The target is an SCP2 domain-containing protein, and the sequence used here may be just one domain of it. The binding site pairs a helix near its N-terminus with a neighbouring stretch of beta strands.

Target sequence: MLEILLTMQQRLDASPHLLRLGKLFCETVLIEVEDRSFYLQFRDGHLVSITPGPSAKTPWRFALRTDKAALAAFWEPVPKPGFHDIFGLVKIGRGRIDGDILALVKNLRFFKEFMALGRPAAGGEKPA

Starting nanobody (VHH): QVQLVESGGGLVQAGGSLRLSCAASGRTSEILQMGWFRQAPGKEREIVGAINLVLGRTYYADSVRGRVTISRDYAQNTVYLQMNSLKPEDTAVYYCAALNEIIFSPYWSSGDMDYWGQGTQVTVSS

The two are predicted to dock like this:
Amino acid sequence: MLEILLTMQQRLDASPHLLRLGKLFCETVLIEVEDRSFYLQFRDGHLVSITPGPSAKTPWRFALRTDKAALAAFWEPVPKPGFHDIFGLVKIGRGRIDGDILALVKNLRFFKEFMALGRPAAGGEKPA
Amino acid sequence: QVQLVESGGGLVQAGGSLRLSCAASGRTSEILQMGWFRQAPGKEREIVGAINLVLGRTYYADSVRGRVTISRDYAQNTVYLQMNSLKPEDTAVYYCAALNEIIFSPYWSSGDMDYWGQGTQVTVSS
Repeated sequence: MLEILLTMQQRLDASPHLLRLGKLFCETVLIEVEDRSFYLQFRDGHLVSITPGPSAKTPWRFALRTDKAALAAFWEPVPKPGFHDIFGLVKIGRGRIDGDILALVKNLRFFKEFMALGRPAAGGEKPA
Repeated sequence: QVQLVESGGGLVQAGGSLRLSCAASGRTSEILQMGWFRQAPGKEREIVGAINLVLGRTYYADSVRGRVTISRDYAQNTVYLQMNSLKPEDTAVYYCAALNEIIFSPYWSSGDMDYWGQGTQVTVSS
């Protein structure tokens, strides 16, 4: 998982439209996948750092909690129905969002597109 | 927990080369990045460059770009700083540093390092 997150950071830096979309996003996000967790610190749409958890002292604004199989299905080049949208995981009971939901909603498109950066290149980028 | 030991420092003439080594021991499995800082007399400690141990990616400060290379041992317990075309202004104490997290360029800072080595002196004479 850490390797995919590192790839996603590289792709974010190579995506001027996505950096613009997230230019006001300055939050720490917790990504939890079963027994593994990662803190993603964002600053002005850039991913500044990735810190493996667990860490009781690391603050976060909101968390996405899911399972390995659901996230793997989301990251397939052509995801099945219900797995094409990271927030769709919540709708089908395979994901949970905790924390400051307003911070997420204000940046919904940015975070949705950022999470999709984990897909192999076959997934094409969608217009803003 | 983690110990970092630098070696390879010394006196070299301008235009010369040196290779510094940093051997890590202890609980090294949690180290995700390693890098090099330097501090010249009367100056602040500054980044020279870093390597991400997960994917092997490197980055370098502009002041040394094109003149240094960071590489690692396949076993990931030792990193190297190859310095070429050395100048008198490269004279400094060189420190190895390590992190249990990934920080991306240009956000590296000496205040964020989890472990430091003791330093090794590099002196470049004209």

The structures and binding outcomes here all come from prediction, with nothing measured. Residues are numbered sequentially along each chain, not by an antibody scheme. Every change is made to the nanobody's current lead, initially the starting design, and the target's residues are marked as such.

## Positions 103 and 107

In CDR3, Ile103 grazes target Val48 and Ser49, while Tyr107 rests against target Arg43 and Val48. What do Ile103Thr and Tyr107Trp do together?

The pair is predicted to destabilize the complex and is dropped. Thr103 keeps the same faint contacts, but Trp107 finds no lasting hold on the target. The larger ring may fit poorly where tyrosine lay, though the two changes cannot be separated.

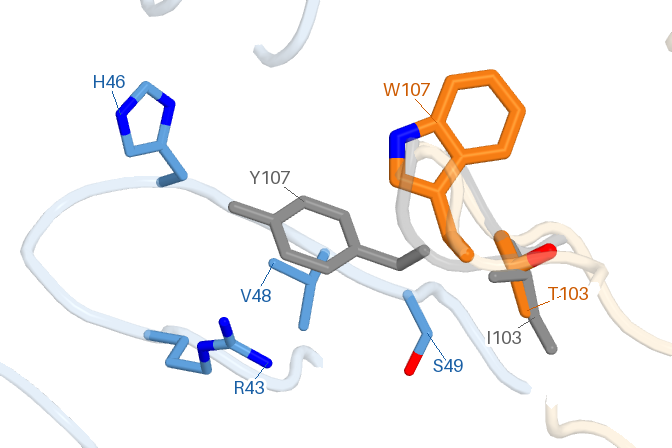
Ile103Thr and Tyr107Trp, with old side chains in gray, new ones in orange, and target Arg43, His46, Val48 and Ser49 in blue. Each close-up shows one of several predicted models, with close polar atoms joined by dashes; a bond that most other predictions lack is treated as absent in the text.

## Positions 52, 55, 57 and 104

In CDR2, Asn52 brushes target Leu6, Leu55 lies against target Glu3 and Leu6, and Arg57 skims target Leu6 and Gln10. In CDR3, Phe104 nestles among target Leu6, Gln9 and Leu47 through Ile50. How does a design with Asn52Glu, Leu55Asp, Arg57Ser and Phe104Val fare?

It is predicted to destabilize the complex greatly, and the current lead stays. No reliable binding arrangement emerges. Shrinking the phenylalanine and placing acids near target Glu3 and Leu6 are both plausible causes.

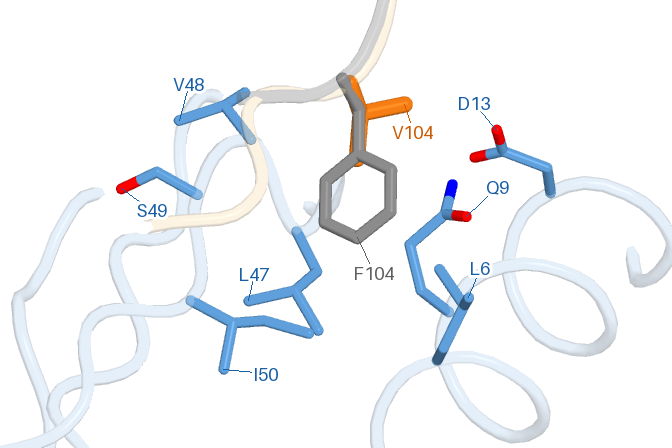
Phe104Val with target Leu6, Gln9, Asp13 and Leu47 through Ile50.

## Positions 54 and 104

Val54 in CDR2 sits on target Leu2, Glu3 and Leu6, while Phe104 spans helix and strand, its backbone hydrogen-bonded to that of target Val48. What follows from Val54Ile with Phe104Tyr?

A large destabilization is predicted, so neither is kept. The nanobody cannot be placed with confidence, leaving no contacts to interpret. Tyrosine's added hydroxyl may be hard to accommodate in a snug, mostly nonpolar space.

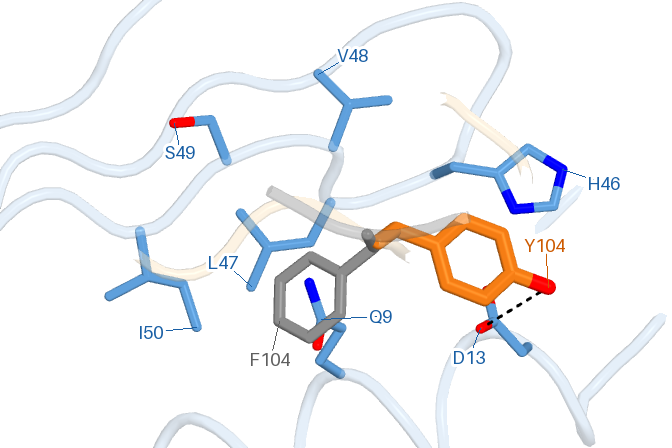
Phe104Tyr with target Gln9, Asp13 and His46 through Ile50.

## Position 104

Phe104 reaches from target Leu6 and Gln9 across to target Leu47 through Ile50. What happens with Phe104Leu alone?

This change is predicted to destabilize the complex sharply and is discarded. Leu104 keeps the backbone bond and still meets target Gln9, Leu47 and Val48, but loses target Leu6, Ser49 and Ile50. Being hydrophobic is apparently not enough: the broad, flat ring seems to fill space that leucine cannot.

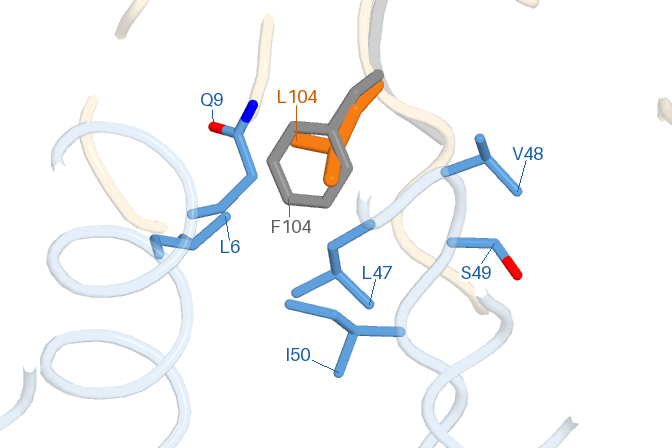
Phe104Leu with target Leu6, Gln9 and Leu47 through Ile50.

## Positions 52 and 107

Asn52 only just reaches target Leu6, whereas Tyr107 leans on target Arg43 and Val48. How do Asn52Leu and Tyr107Ile compare with the current lead?

They are predicted to destabilize the complex strongly and are set aside. Leu52 now presses on target Leu6, but Ile107 has no stable partner. Target Leu2 also trades contact with the nanobody's Leu32 and Val54 for its Ile102. Losing the tyrosine ring may outweigh any gain at the helix.

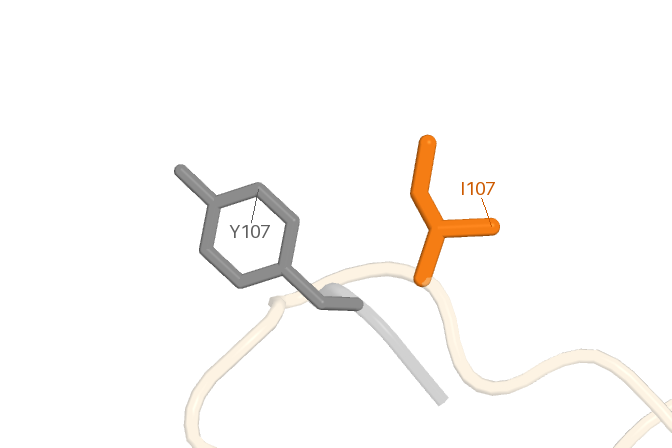
Tyr107Ile, with the earlier nanobody superimposed on the new pose.

## Positions 54, 100, 104 and 107

Val54 contacts the target helix, Asn100 in CDR3 grazes target Pro52, and Phe104 and Tyr107 both touch target Val48. What comes of Val54Ile, Asn100Asp, Phe104Arg and Tyr107Lys?

The prediction is a severely destabilized complex, and the current lead stands. There is no dependable pose to inspect. Replacing both rings with positive side chains probably sacrifices nonpolar packing and may repel target Arg43.

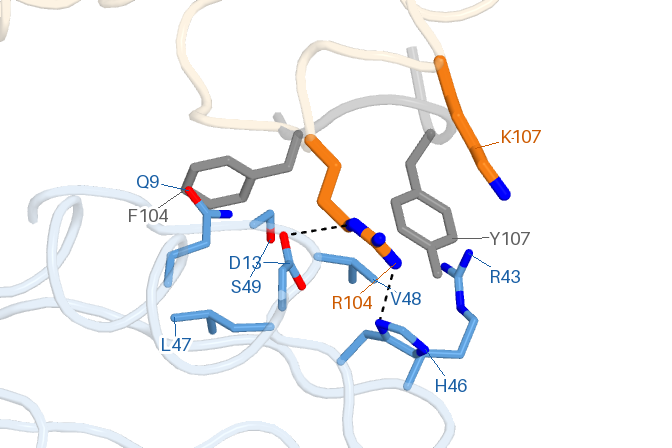
Phe104Arg and Tyr107Lys with target Gln9, Asp13, Arg43 and His46 through Ser49.

## Positions 104 and 107

Phe104 lies between the target's helix and strand, and Tyr107 covers target Arg43 and Val48. What is the effect of Phe104Tyr plus Tyr107Ser?

These changes are predicted to destabilize the complex heavily and are not carried forward. The nanobody's placement is again uncertain. Both designs containing Tyr104 behave this way, which casts suspicion on its hydroxyl, although little Ser107 could also be responsible here.

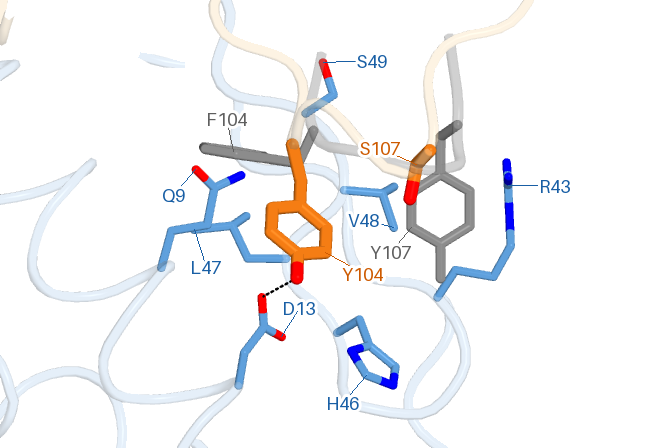
Phe104Tyr and Tyr107Ser with target Gln9, Asp13, Arg43 and His46 through Ser49.

## Proline at 104

Phe104 touches the target with its ring and also pairs its backbone with target Val48. What does Phe104Pro do?

Proline is predicted to destabilize the complex greatly, so phenylalanine stays. No trustworthy pose results, but chemistry suggests a double cost. Proline lacks both the aromatic ring and the backbone NH that strand pairing commonly uses.

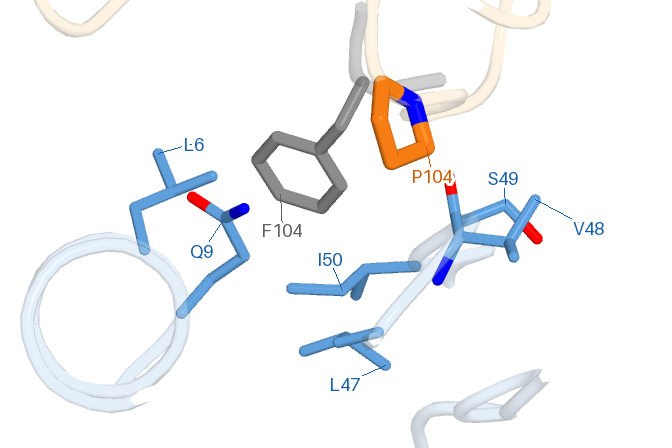
Phe104Pro overlaid on the earlier design's pose, with target Leu6, Gln9 and Leu47 through Ile50.

## Positions 54 and 101

Val54 meets target Leu2, Glu3 and Leu6, while Glu101 in CDR3 touches and hydrogen-bonds to target Thr51. Where do Val54Tyr and Glu101His leave the complex?

Its predicted stability is essentially unchanged, and the current lead is retained. Tyr54 covers the same helix residues, His101 touches target Thr51 without the hydrogen bond, and Tyr107 gains contact with target His46. Position 54 seems to have room for a larger group, though a gain and a loss could be cancelling.

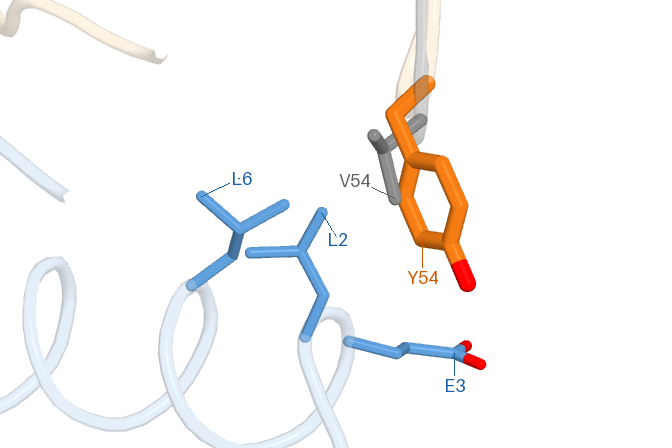
Val54Tyr with target Leu2, Glu3 and Leu6.

## Positions 54 and 112

Val54 rests on the target helix, while Asp112 in CDR3 has no consistent target contact. What about Val54Ile together with Asp112Arg?

This design is predicted to stabilize the complex and becomes the current lead. Ile54 keeps target Leu2, Glu3 and Leu6, and Arg112 forms a hydrogen bond to target Ser49. Arginine's reach, isoleucine's extra nonpolar surface, or both may help. The earlier setbacks involving Ile54 therefore probably arise from its companion changes.

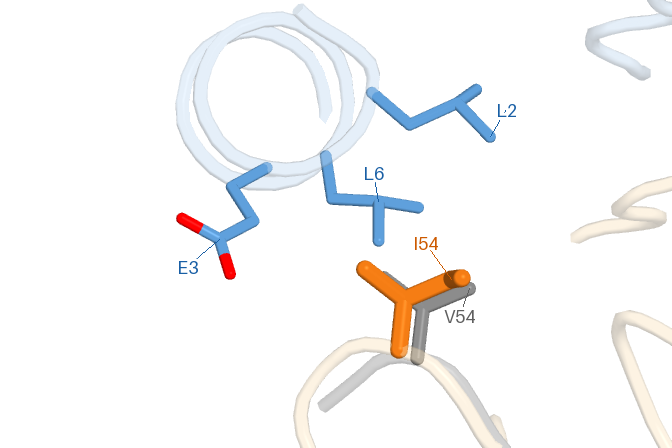
Val54Ile with target Leu2, Glu3 and Leu6.

## Positions 32, 55, 100 and 112

Leu32 in CDR1 contacts target Leu2 and Pro52, and Leu55 contacts target Glu3 and Leu6. Asn100 skims target Pro52, and Arg112 bonds to target Ser49. How do Leu32Lys, Leu55Val, Asn100Ser and Arg112Tyr perform?

Together they are predicted to destabilize the complex severely, and none is adopted. Without a credible pose, the cause stays open. Lysine's charge beside nonpolar target residues is one candidate, and removal of the arginine is another.

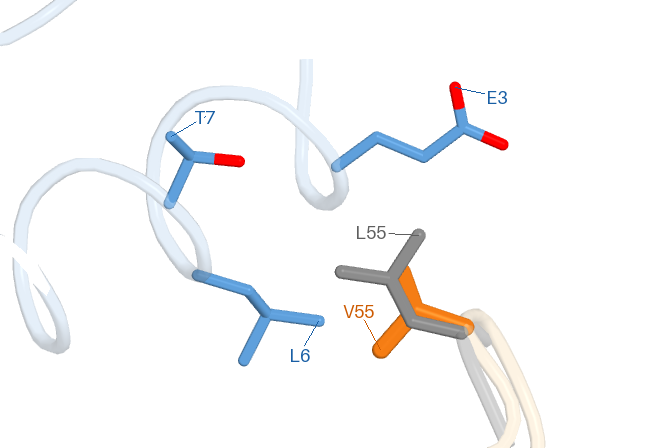
Leu55Val overlaid on the earlier design's pose, with target Glu3, Leu6 and Thr7.

## Positions 55 and 101 to 103

Leu55 lies on target Glu3 and Leu6, and Glu101 bonds to target Thr51. Ile102 touches target Leu6 and pairs backbones with target Ile50, while Ile103 grazes target Val48 and Ser49. What results from Leu55Asn, Glu101Gln, Ile102Val and Ile103Val?

The set is predicted to stabilize the complex, and all four changes enter the current lead. Gln101, Val102 and Val103 preserve their predecessors' contacts, so the bond to target Thr51 evidently needs no charge. Asn55 only brushes target Leu6, and Arg112 now sits near the likewise positive target Arg43. These contacts do not explain the gain.

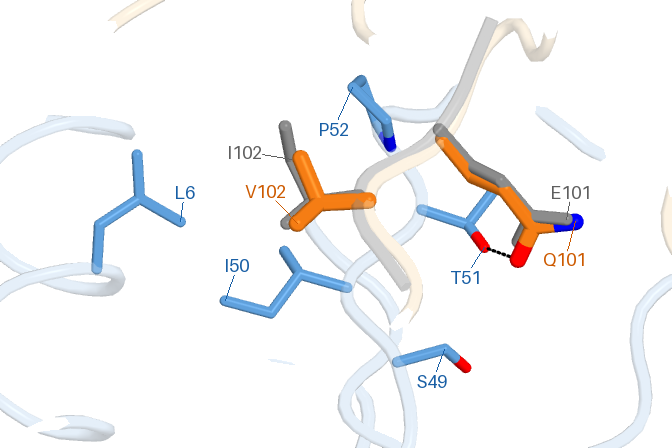
Glu101Gln and Ile102Val with target Leu6 and Ser49 through Pro52.

## Position 102

Val102 sits against target Leu6, with a backbone hydrogen bond to target Ile50. How does the complex respond to Val102Trp?

Tryptophan is predicted to destabilize it strongly, and valine remains. Trp102 keeps the backbone bond and spreads over target Leu2, Leu6, Ile50 and Pro52, but Ile54 loses target Leu2. The bulky ring probably crowds its neighbours, so touching more of the target need not mean fitting better.

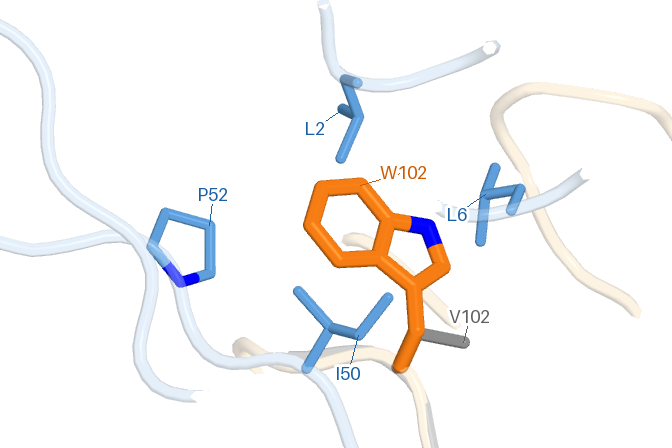
Val102Trp with target Leu2, Leu6, Ile50 and Pro52.

## Position 32

Leu32 bridges target Leu2 and Pro52. What does Leu32His bring?

It brings a large predicted destabilization and is rejected. His32 still meets target Pro52 but no longer reaches target Leu2. This nonpolar patch seems to prefer an aliphatic side chain to a polar one, a reading that also fits the design containing Lys32.

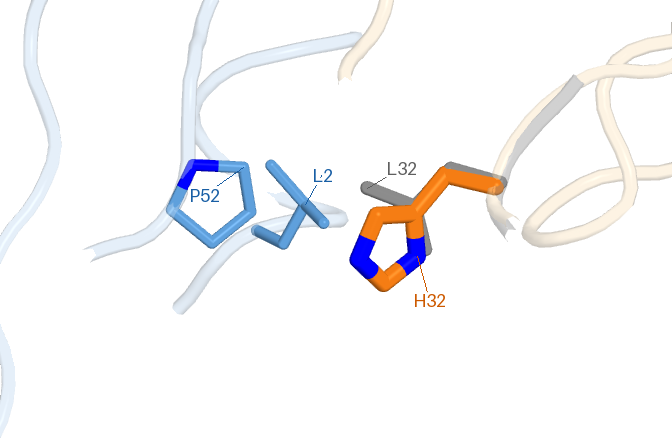
Leu32His with target Leu2 and Pro52.

## Positions 104 and 106 to 108

Phe104 spans the target's helix and strand, and Tyr107 now lies against target Arg43, His46 and Val48. Pro106 and Trp108 make no lasting target contact. What happens with Phe104Ile, Pro106Arg, Tyr107Phe and Trp108Ile?

The combination is predicted to destabilize the complex, leaving the current lead in place. Ile104 retains the backbone bond but packs only against target Gln9 and Val48. Phe107 loses target Arg43, and Ile108 stays unengaged. Arg106 gains a salt bridge to target Asp13 and a hydrogen bond to target His46, which may partly offset the lost packing.

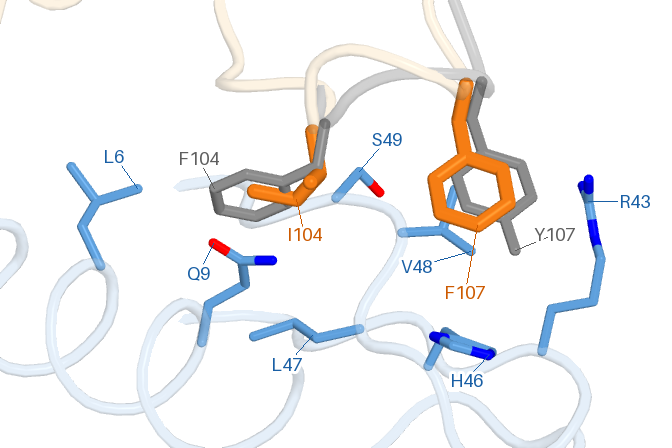
Phe104Ile and Tyr107Phe with target Leu6, Gln9, Arg43 and His46 through Ser49.

## Positions 54 and 107

In the current lead, Ile54 covers target Leu2 and Leu6, and Tyr107 covers target Arg43, His46 and Val48. How do Ile54Asn and Tyr107Asp fare?

They are predicted to destabilize the complex sharply, and both are dropped. Asn54 holds only target Leu2, Asp107 holds only target Val48, and Gln101 loses its hydrogen bond to target Thr51. Short polar groups probably cover these surfaces poorly, though each change's share is unknown.

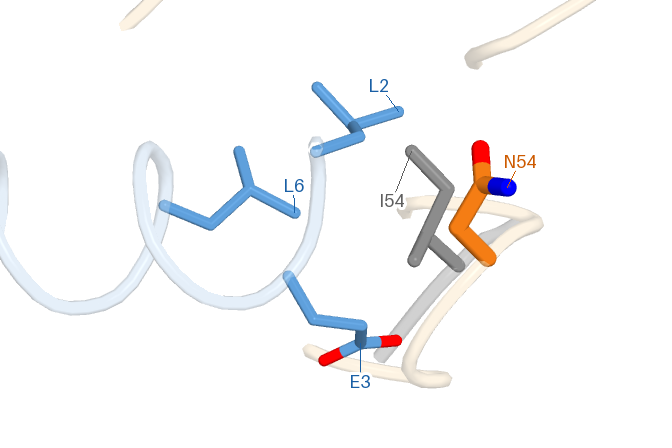
Ile54Asn with target Leu2, Glu3 and Leu6.

## Positions 55, 100, 102 and 107

Asn55 and Asn100 lightly touch target Leu6 and Pro52, respectively. Val102 engages target Leu6 and Ile50, and Tyr107 rests on target Arg43, His46 and Val48. What do Asn55Ser, Asn100Gln, Val102Ile and Tyr107Val add up to?

A greatly destabilized complex is predicted, so the current lead holds. Ser55 and Gln100 remain marginal, and Ile102 keeps valine's contacts. Val107 makes no steady contact, and Gln101's bond to target Thr51 disappears. As with Ile107, a branched side chain seems unable to stand in for the ring.

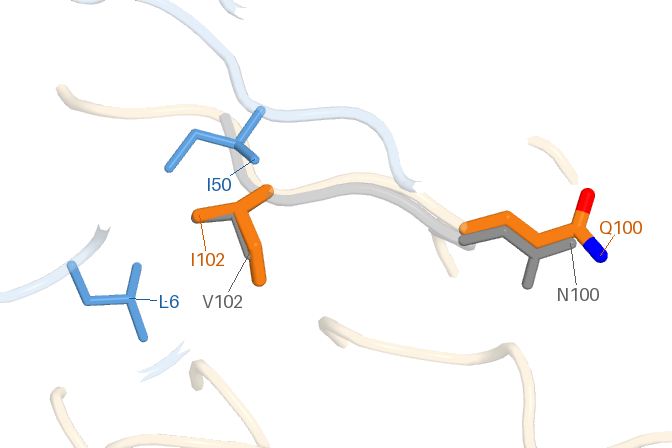
Val102Ile and Asn100Gln with target Leu6 and Ile50.

## Position 52

Asn52 makes only glancing contact with target Leu6. What does Asn52Ile do on its own?

It is predicted to stabilize the complex and joins the current lead. Ile52 settles against target Leu6, while Arg57 gains hydrogen bonds to target Gln9 and the backbone of target Leu6. A hydrophobic partner probably suits that leucine and may help position the arginine. Leu52 makes the same packing contact earlier, hinting that Tyr107Ile is that design's problem.

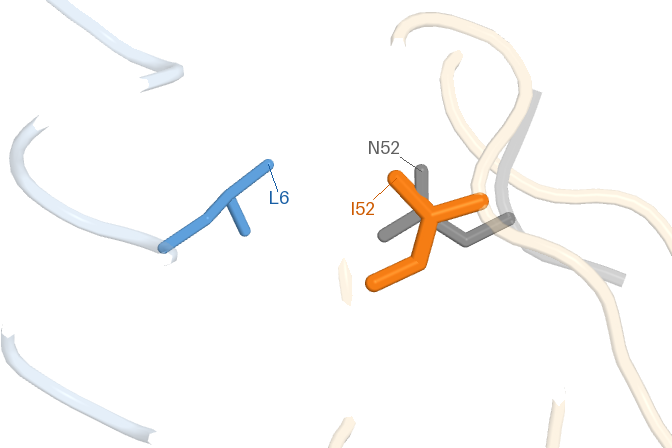
Asn52Ile with target Leu6.

## What this target wants

The Asn52Ile design is the best overall and is predicted to form a far more stable complex than the starting nanobody. It carries Asn52Ile, Val54Ile, Leu55Asn, Glu101Gln, Ile102Val, Ile103Val and Asp112Arg.

Final sequence: QVQLVESGGGLVQAGGSLRLSCAASGRTSEILQMGWFRQAPGKEREIVGAIILINGRTYYADSVRGRVTISRDYAQNTVYLQMNSLKPEDTAVYYCAALNQVVFSPYWSSGRMDYWGQGTQVTVSS

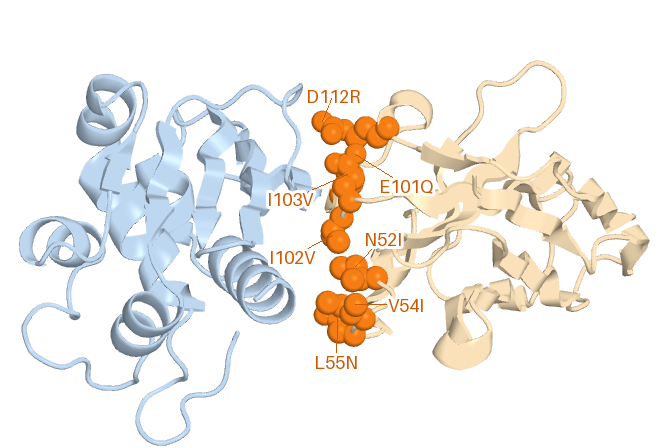
The whole final complex, with the target in pale blue, the nanobody in pale orange and side chains that differ from the start as orange spheres.

The predictions favor a CDR3 that pairs with the target's strand, through backbone bonds from Val102 to target Ile50 and from Phe104 to target Val48. They favor phenylalanine at 104, between helix and strand, and tyrosine at 107, over target Arg43, His46 and Val48. Every design replacing either ring fares worse, although 107 is never changed alone.

Around target Leu2, Leu6 and Pro52, the preference is for hydrophobic side chains: leucine at 32, isoleucine at 52 and 54, and a compact residue at 102. Hydrogen bonds complete the modelled interface, from Arg57 to the target helix, Gln101 to target Thr51, and Arg112 to target Gln41, its partner in the final design.

The predictions argue against bulk at 102, polar replacements at 32 and probably 54, and smaller, charged or hydroxyl-bearing substitutes for Phe104.